# Minibinder mutations against hypersensitive response-inducing protein

The target was hypersensitive response-inducing protein from leotiomyceta.

Target sequence: MQFSIILALAASASAATLQRRQAQTYPIADFSADCIPHSNYCSHSYNFTVNSDPSLSPSHCSAFVQGPDQLPAVEEGTCSDNVGYTWSIEPTSDGGLDFAIWYAFNARSNITYCASIPASQITTETDGTANTQHYTGPKNLTASISECPA

Starting binder sequence: NPQDYAISEQEYQRYRQVYYQLRRQIEQLGGNRRLVRELDQFARFMQQALRNGRRGRPRLRRSDDEVDQRFDRHILRILRLIQQEERRQQQ

Co-folded model of the target and the binder:
């Protein structure tokens, strides 16, 4: 037991082992949502990676949106290294975020995966007069087709 | 006829992304044998379509729209089977 676990728990191997089991099935990794406060606005950032094909480097997806302290909606986010991906964030009335990502696999069709981010994973930090919002949940999102609205 | 369908390397890479997305969902459902067989059939179809594209010109081939429709039908079939299995497991 400890010998096999030690191999699985080696720092890079443990991450690779968990990601190999989940990365065959994990489209969304390293998810972050932050606010960098400025004197009269917040520079919000969303960042994450996506890759279903383990033989390729992950695609990097981001958005920067200036606005008030609350994390903003993103209607059509992009991934700089893979134009097939489009994603969205919609803040919910209870303080969470609805995440969707779709992959256009040909000229006719796409596949969409969704995840609900609960309000408990959005933390407000007070720093002087700024009340900035940050994502504080697991870095890997479990997105699925069944979580998408019908 | 499977030899009528040809795709480029770029198209193959996009369908391969879909393949792994579907594979993840099937594994999350416990690797149901019917779903695994359908996924394997899709993989073989993608690989044949890539070989067809490498061999030659699609002079007597299906149009791009017809190729897209054939891939759509396969992917949608697998998605419907995944949804059926999800509903079954939730009961």
């Amino acid at each position: 037991m400890q010998f096999s676990i030690i191999l699985a728990l080696a720092a890079s191997a443990s991450a690779a082992t968990l990601q190999r089991r989940q990365a065959q099935t994990y489209p969304i990794a390293d998810f972050s949502a932050d606010c960098i406060p400025h004197s009269n606005y917040c520079s919000h950032s969303y960042n994450f990676t996506v890759n279903s094909d383990p033989s390729l480097s992950p695609s990097h997806c981001s958005a920067f949106v200036q606005g008030p302290d609350q994390l903003p909606a993103v209607e059509e986010g992009t991934c700089s290294d893979n134009v097939g991906y489009t994603w969205s964030i919609e803040p919910t009335s209870d303080g969470g975020l609805d995440f969707a990502i779709w992959y256009a696999f040909n000229a006719r069709s796409n596949i969409t995966y969704c995840a609900s981010i609960p309000a408990s994973q959005i933390t407000t930090e007070t720093d002087g007069t700024a009340n900035t919002q940050h994502y504080t949940g697991p870095k890997n999102l479990t997105a699925s087709i069944s979580e998408c609205p019908a | 006829n499977p030899q009528d369908y040809a795709i480029s390397e770029q198209e193959y890479q996009r369908y391969r992304q879909v393949y792994y997305q579907l594979r993840r969902q099937i594994e999350q459902l416990g690797g149901n044998r019917r779903l695994v067989r359908e996924l394997d059939q899709f993989a073989r179809f993608m690989q044949q379509a890539l070989r067809n594209g490498r061999r030659g010109r699609p002079r007597l081939r299906r149009s791009d729209d017809e190729v897209d429709q054939r891939f759509d039908r396969h992917i949608l079939r697998i998605l419907r089977l995944i949804q059926q299995e999800e509903r079954r497991q939730q009961q």

All structures and binding changes described here were predicted by computation, and none was observed in an experiment.

## Around target F105 and D53

The first candidate, Y15Q, was predicted to bind the target far less tightly than the starting binder, which served as the initial template. Y15, on the binder's first helix, had packed against target F105 and hydrogen-bonded to target N106. The variant could not be placed on the target with confidence. Glutamine can still form hydrogen bonds but has no ring to lay against a phenylalanine, so the loss of aromatic packing was a plausible cause.

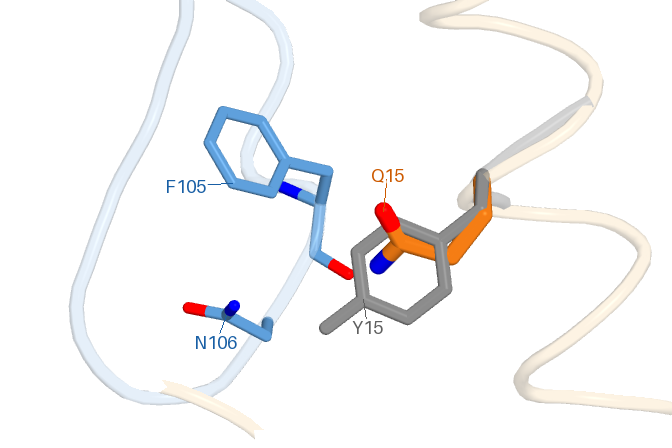
Y15Q beside target F105 and N106, with the old side chain in gray, the new one in orange and the target's residues in blue. In every panel, a dashed line is a polar contact in that particular model; the text follows the consensus of the predictions, so the two can differ.

Per the model, R23P+I75M probably impaired recognition of the target severely. Binder R23, in the first helix, had made no consistent contact, whereas I75, in the third, had rested against target F105. No reliable bound structure emerged. Proline in mid-helix removes a backbone hydrogen bond and can kink the helix, and methionine trades a compact branched side chain for a flexible one. Either could have been responsible.

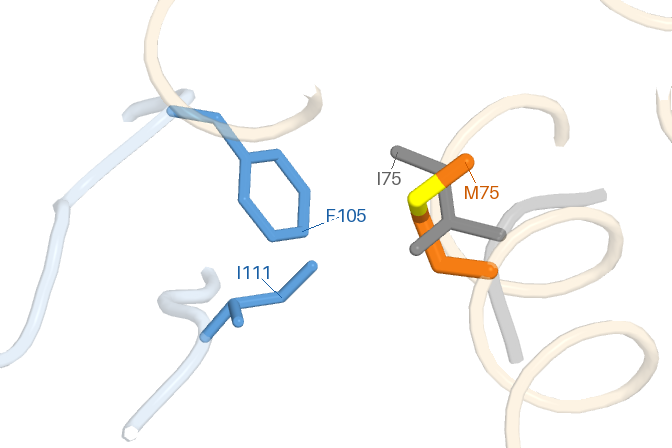
I75M shown with target F105 and I111.

D72A appeared to weaken predicted binding greatly. From the third helix, binder D72 had hydrogen-bonded to target N106 and S109 and formed a salt bridge with target R108. Alanine can do none of this, and the variant had no dependable docked position. Because the mutation came alone, it suggested that the aspartate was an important anchor for this polar stretch of the target.

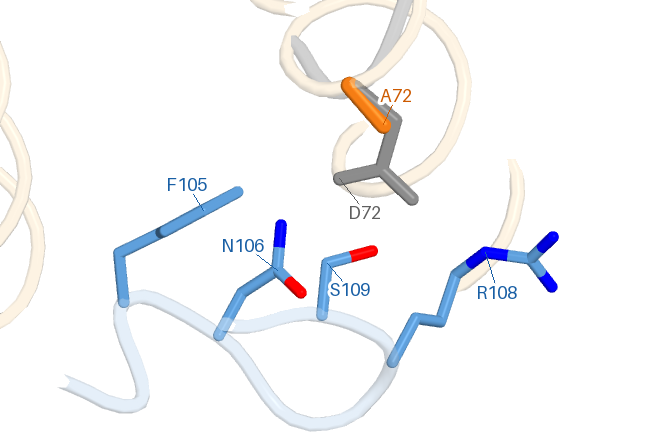
D72A shown with target F105, N106, R108 and S109.

For this binder, Y20F was roughly binding-neutral in the prediction. Binder Y20, on the first helix, had lain against target D53 and P54. Phenylalanine kept those contacts and also touched target S52. The ring seemed sufficient for packing on this loop, with the hydroxyl adding little. The template kept its tyrosine.

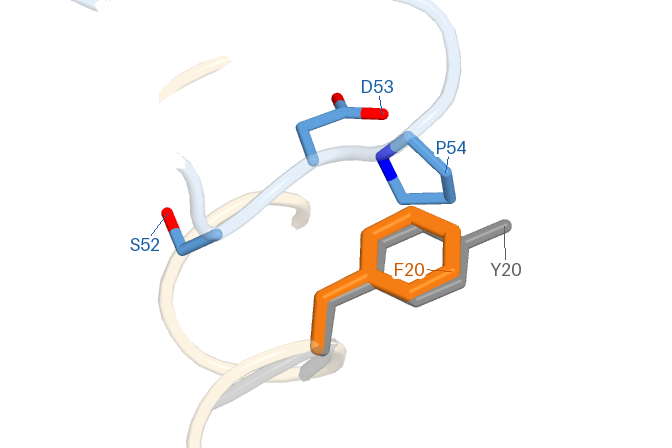
Y20F shown with target S52, D53 and P54.

The modelled complex between the target and the R14Y variant was much weaker than the template's. Binder R14, early in the first helix, had packed on target F105 and hydrogen-bonded to its backbone. With tyrosine, the binder's placement became uncertain. A rigid ring may have been unable to follow the path by which a long, flexible arginine reached the target's backbone. The starting binder remained the template.

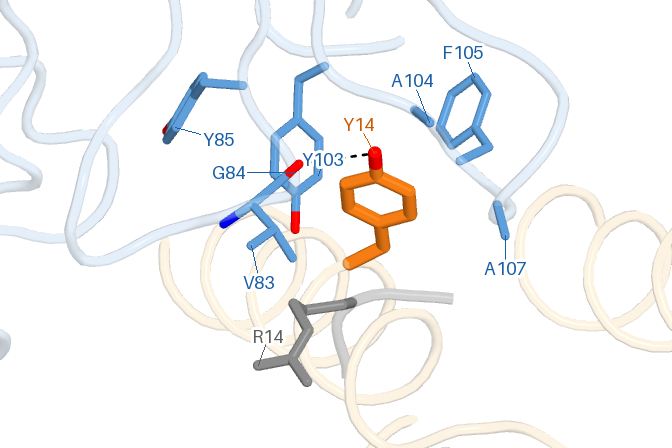
R14Y shown with target Y85, Y103, A104 and F105.

## Target Y103, R108 and Y113

According to the model, Q17P+D65E probably enhanced recognition of the target. On the binder's first helix, P17 packed against target Y103, as Q17 had. On the third helix, E65 lay against target R108 without the salt bridge that D65 had made. The binder shifted, and its R14 gained hydrogen bonds to target Y103, through its own backbone, and to the backbone of target A104. The salt bridge to target R108 now came from binder D68, while D72 lost its bridge and Q69 its contact with that arginine.

Proline rings often stack well on aromatic side chains, which may have offset the usual cost of proline in a helix, but neither mutation was tested alone. This candidate became the template.

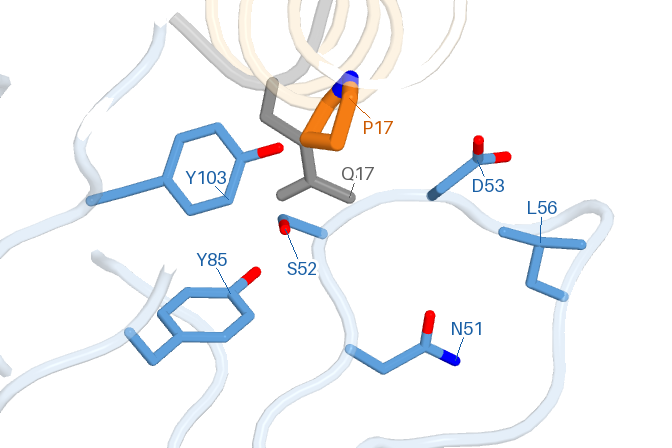
Q17P shown with target S52, D53, Y85 and Y103.

R16N+D68E appeared to impair binding in the prediction. Binder R16, on the first helix, had formed a salt bridge with target D53 and a hydrogen bond with target S55. The shorter, neutral asparagine managed only a hydrogen bond to D53. Binder E68 still packed on target N106 and R108 but lost the salt bridge to R108, which binder E65 took over as the complex shifted. Since that bridge was replaced and the one to D53 was not, R16N was the likelier cause, though this was not isolated. Neither mutation was kept.

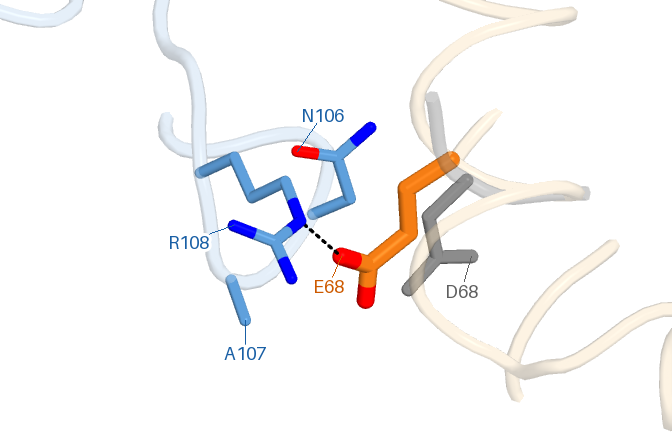
D68E shown with target N106, A107 and R108.

For this binder, Q21L+Q83R was predicted to help binding. Binder Q21, on the first helix, had packed against target Y26 and Y113, and leucine packed against Y113 and target S52 instead. Position 83, on the third helix, went from no lasting contact to an arginine that grazed target I145. The binder also moved: its R24 gained a hydrogen bond to the backbone of target N51, its L79 met target I145, and its R14 lost the bond to target A104.

A nonpolar leucine can cover a tyrosine ring without the cost of stripping water from an amide. That may have contributed, but the credit could not be divided between the mutations. Both entered the template.

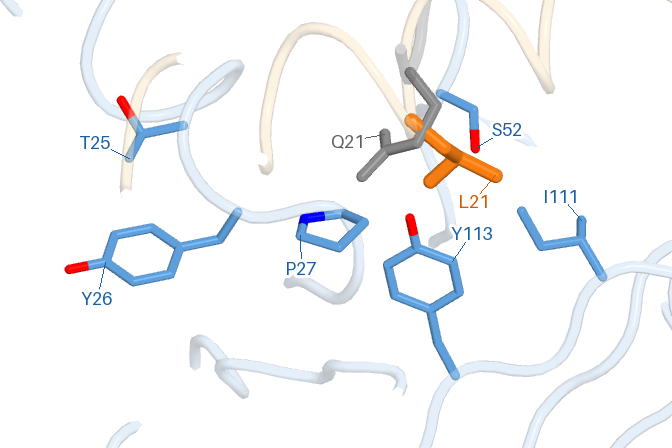
Q21L shown with target Y26, S52, I111 and Y113.

## The target segment from F105 to I111

The D68N variant was computed to bind the target less tightly than the template. Asparagine kept the packing of binder D68 on target N106 and R108 but could not form its salt bridge. In the shifted complex, binder E65 bridged to R108 instead, binder Q69 packed on it, and binder Q28 reached target Q24. These gains evidently did not compensate. Asparagine is almost the same shape as aspartate, so the result pointed to the value of negative charge at position 68, and the template kept D68.

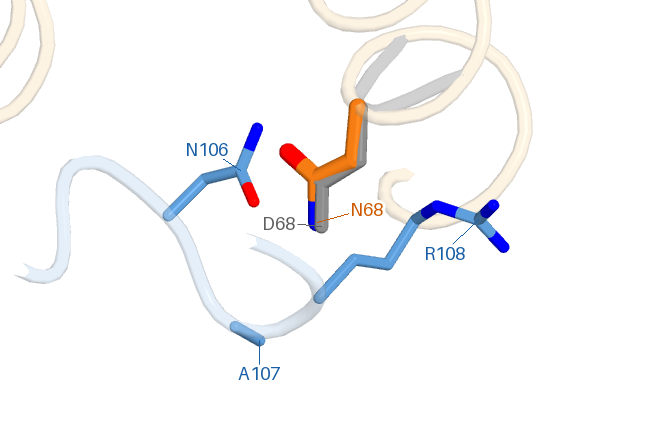
D68N shown with target N106, A107 and R108.

Per the model, Y15R+D72Y probably did serious harm to recognition of the target. Binder R15 only brushed target F105 and N106, where the tyrosine had packed and hydrogen-bonded. Binder Y72 leaned on target S109 without the aspartate's hydrogen bonds to N106 and S109. The binder moved and its D68 lost packing on target R108, while new contacts formed from binder L22 to target I111, binder R24 to target Q24, and binder E86 to target S146. Both mutated positions had already proved sensitive on their own, so both may have contributed. The candidate was dropped.

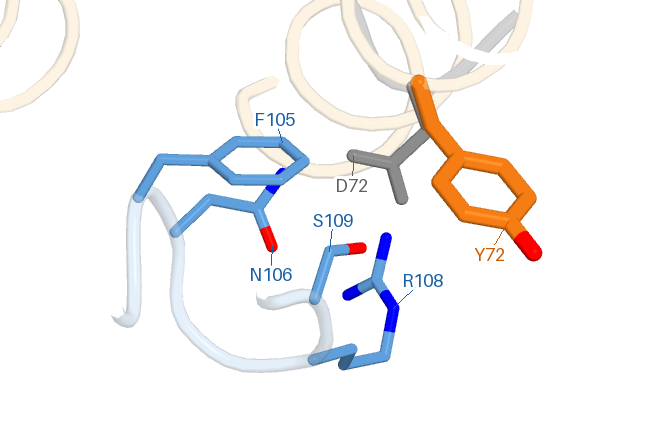
D72Y shown with target F105, N106, R108 and S109.

V18W+D72Q appeared to reduce predicted binding sharply. Binder V18, on the first helix, had nestled among target Y103, F105 and I111, and binder D72 had bonded to target N106 and S109. The prediction settled on no trustworthy arrangement for the variant. Tryptophan may have been too large for the hydrophobic site that valine occupied. However, glutamine at 72 also removed the charge and lengthened a sensitive side chain, so the loss could not be assigned to V18W. The template was unchanged.

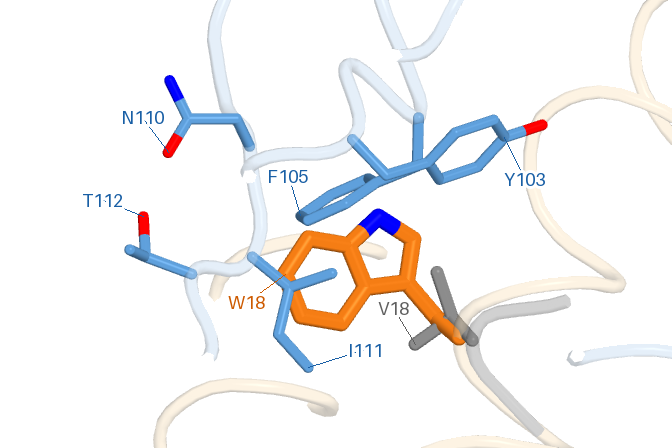
V18W shown with target Y103, F105 and I111.

## Target I145 and the edges of the interface

For this binder, L79A helped binding in the model. Binder L79, on the third helix, had packed on target I145, whereas alanine made only glancing contact with it, and the binder's position shifted. The contacts did not explain the gain. A smaller side chain may have let the helices settle more comfortably on the target. L79A was carried into the template.

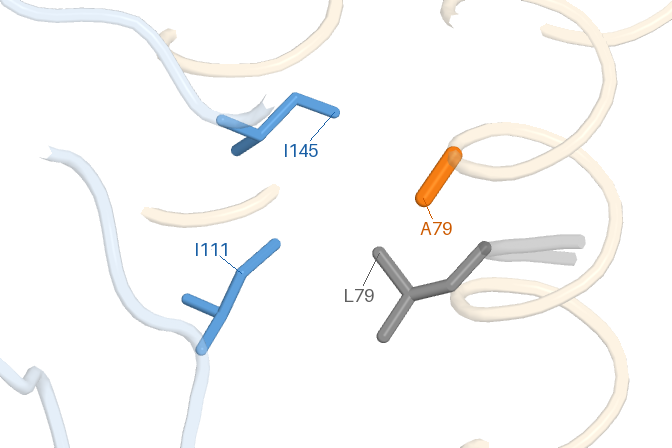
L79A shown with target I111 and I145.

The A43L+D68E variant was expected to bind about as tightly as the template. Position 43, on the binder's second helix, had no regular contact with the target as either residue. Binder E68 again kept its packing on target N106 and R108 and ceded the salt bridge to binder E65. Binder Q25 gained a hydrogen bond to the backbone of target A143.

Unlike D68N, this candidate retained the negative charge at 68, which may have mattered more than which residue made the bridge. It also added to the suspicion that R16N had caused the loss in R16N+D68E, although the templates differed. Neither mutation was adopted.

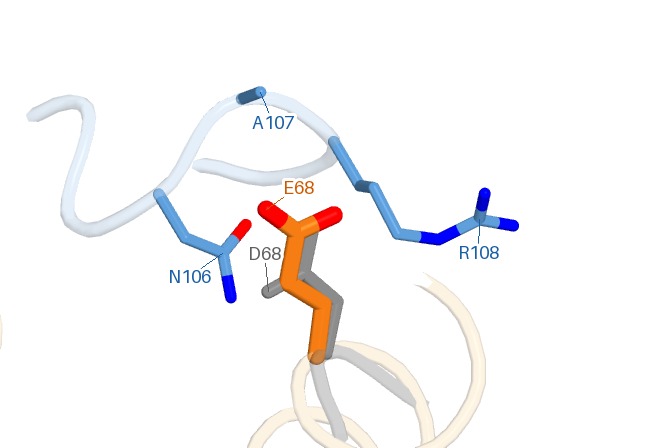
D68E shown with target N106, A107 and R108.

According to the model, Q25E probably left recognition of the target intact. Glutamate, like the glutamine on the binder's first helix, packed on target S144 and I145 and hydrogen-bonded to the backbone of I145. Binder R83 and E86 gained packing on target I145 and S146 respectively, while binder Y20 lost touch with target S52. The two side chains have similar reach and both accept hydrogen bonds, which could explain the tolerance. The template kept Q25.

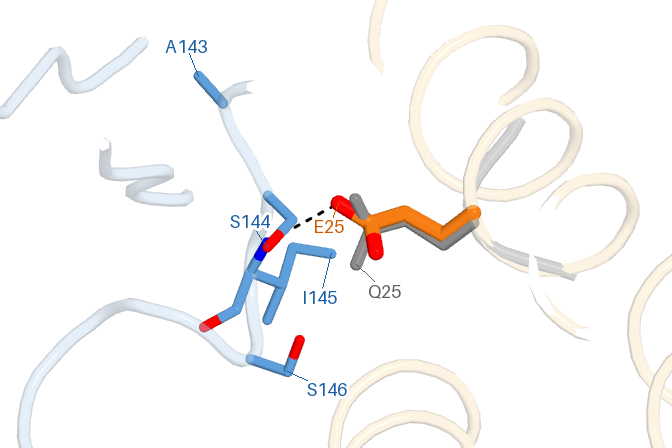
Q25E shown with target A143, S144, I145 and S146.

R33Q appeared to have essentially no effect on predicted binding. Binder R33, on the second helix, had touched target M1, and glutamine made no persistent contact. Chain ends are often mobile, so this contact with the target's N-terminus was probably worth little. The mutation was not carried forward.

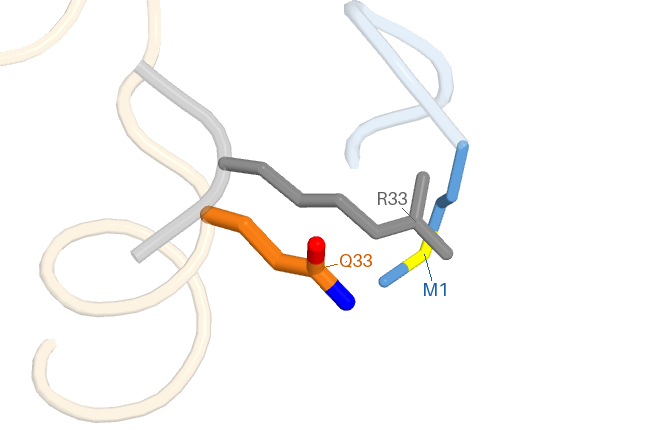
R33Q shown with target M1.

For this binder, R16E+R24K was predicted to hinder binding strongly. Binder R16 had packed on target L9 and D53, bridged to D53 and hydrogen-bonded to target S55, whereas E16 merely skimmed target L56. Binder R24, also on the first helix, had bonded to the backbones of target A23 and N51 and packed on target Q24 and P27. K24 made only faint contact with target T25 and S52. As the binder shifted, its Y20 lost target P54 and its Q25 lost the bond to target I145.

Glutamate would be repelled by target D53, and lysine lacks the broad guanidinium group that lets arginine bond to separate backbone sites. Both explanations were plausible, and the pair was not kept.

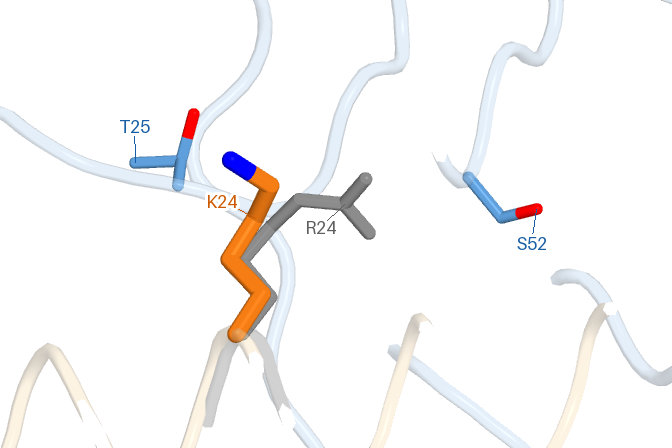
R24K shown with target T25 and S52.

## The interface as a whole

The best design was the template reached with L79A, carrying Q17P+Q21L+D65E+L79A+Q83R. It was predicted to bind far better than the starting binder, and its interface was modelled with confidence.

Final binder sequence: NPQDYAISEQEYQRYRPVYYLLRRQIEQLGGNRRLVRELDQFARFMQQALRNGRRGRPRLRRSDEEVDQRFDRHILRIARLIRQEERRQQQ

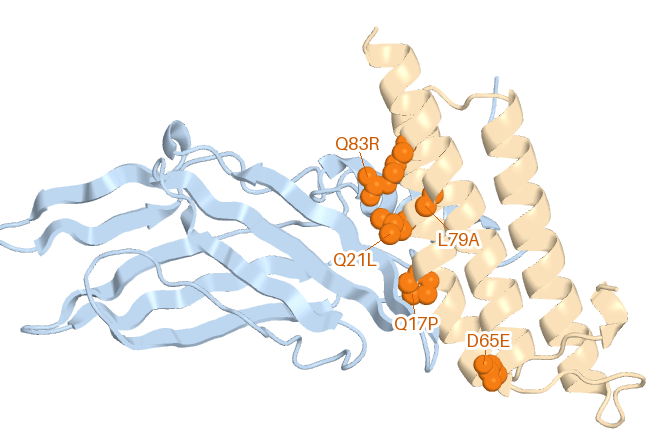
The whole final complex, with the target in pale blue, the binder in pale orange and the side chains that differ from the start as orange spheres.

The predictions favored a binder whose first and third helices covered target Y103, F105, I111 and Y113 with closely fitting side chains. In the best design these were Y15, P17, V18, L21 and I75, with the clearest evidence for tyrosine at 15. Around them, the predictions favored arginine at binder position 14 near the target's backbone, aspartate at 72 for target N106 and S109, and an acidic residue at 68 beside target R108. Paired mutations also supported keeping binder R16 opposite target D53 and binder R24 against the target's backbone. Near target I145, alanine at binder position 79 was preferred to leucine.

Binder positions 20, 25 and 33 tolerated the substitutions tried. The predictions argued against removing the ring at 15, replacing R14 with tyrosine, or losing the carboxylate at 68 or 72. On the weaker evidence of paired mutations, they also argued against an acid at 16, a bulky residue at 18, proline at 23 and lysine at 24.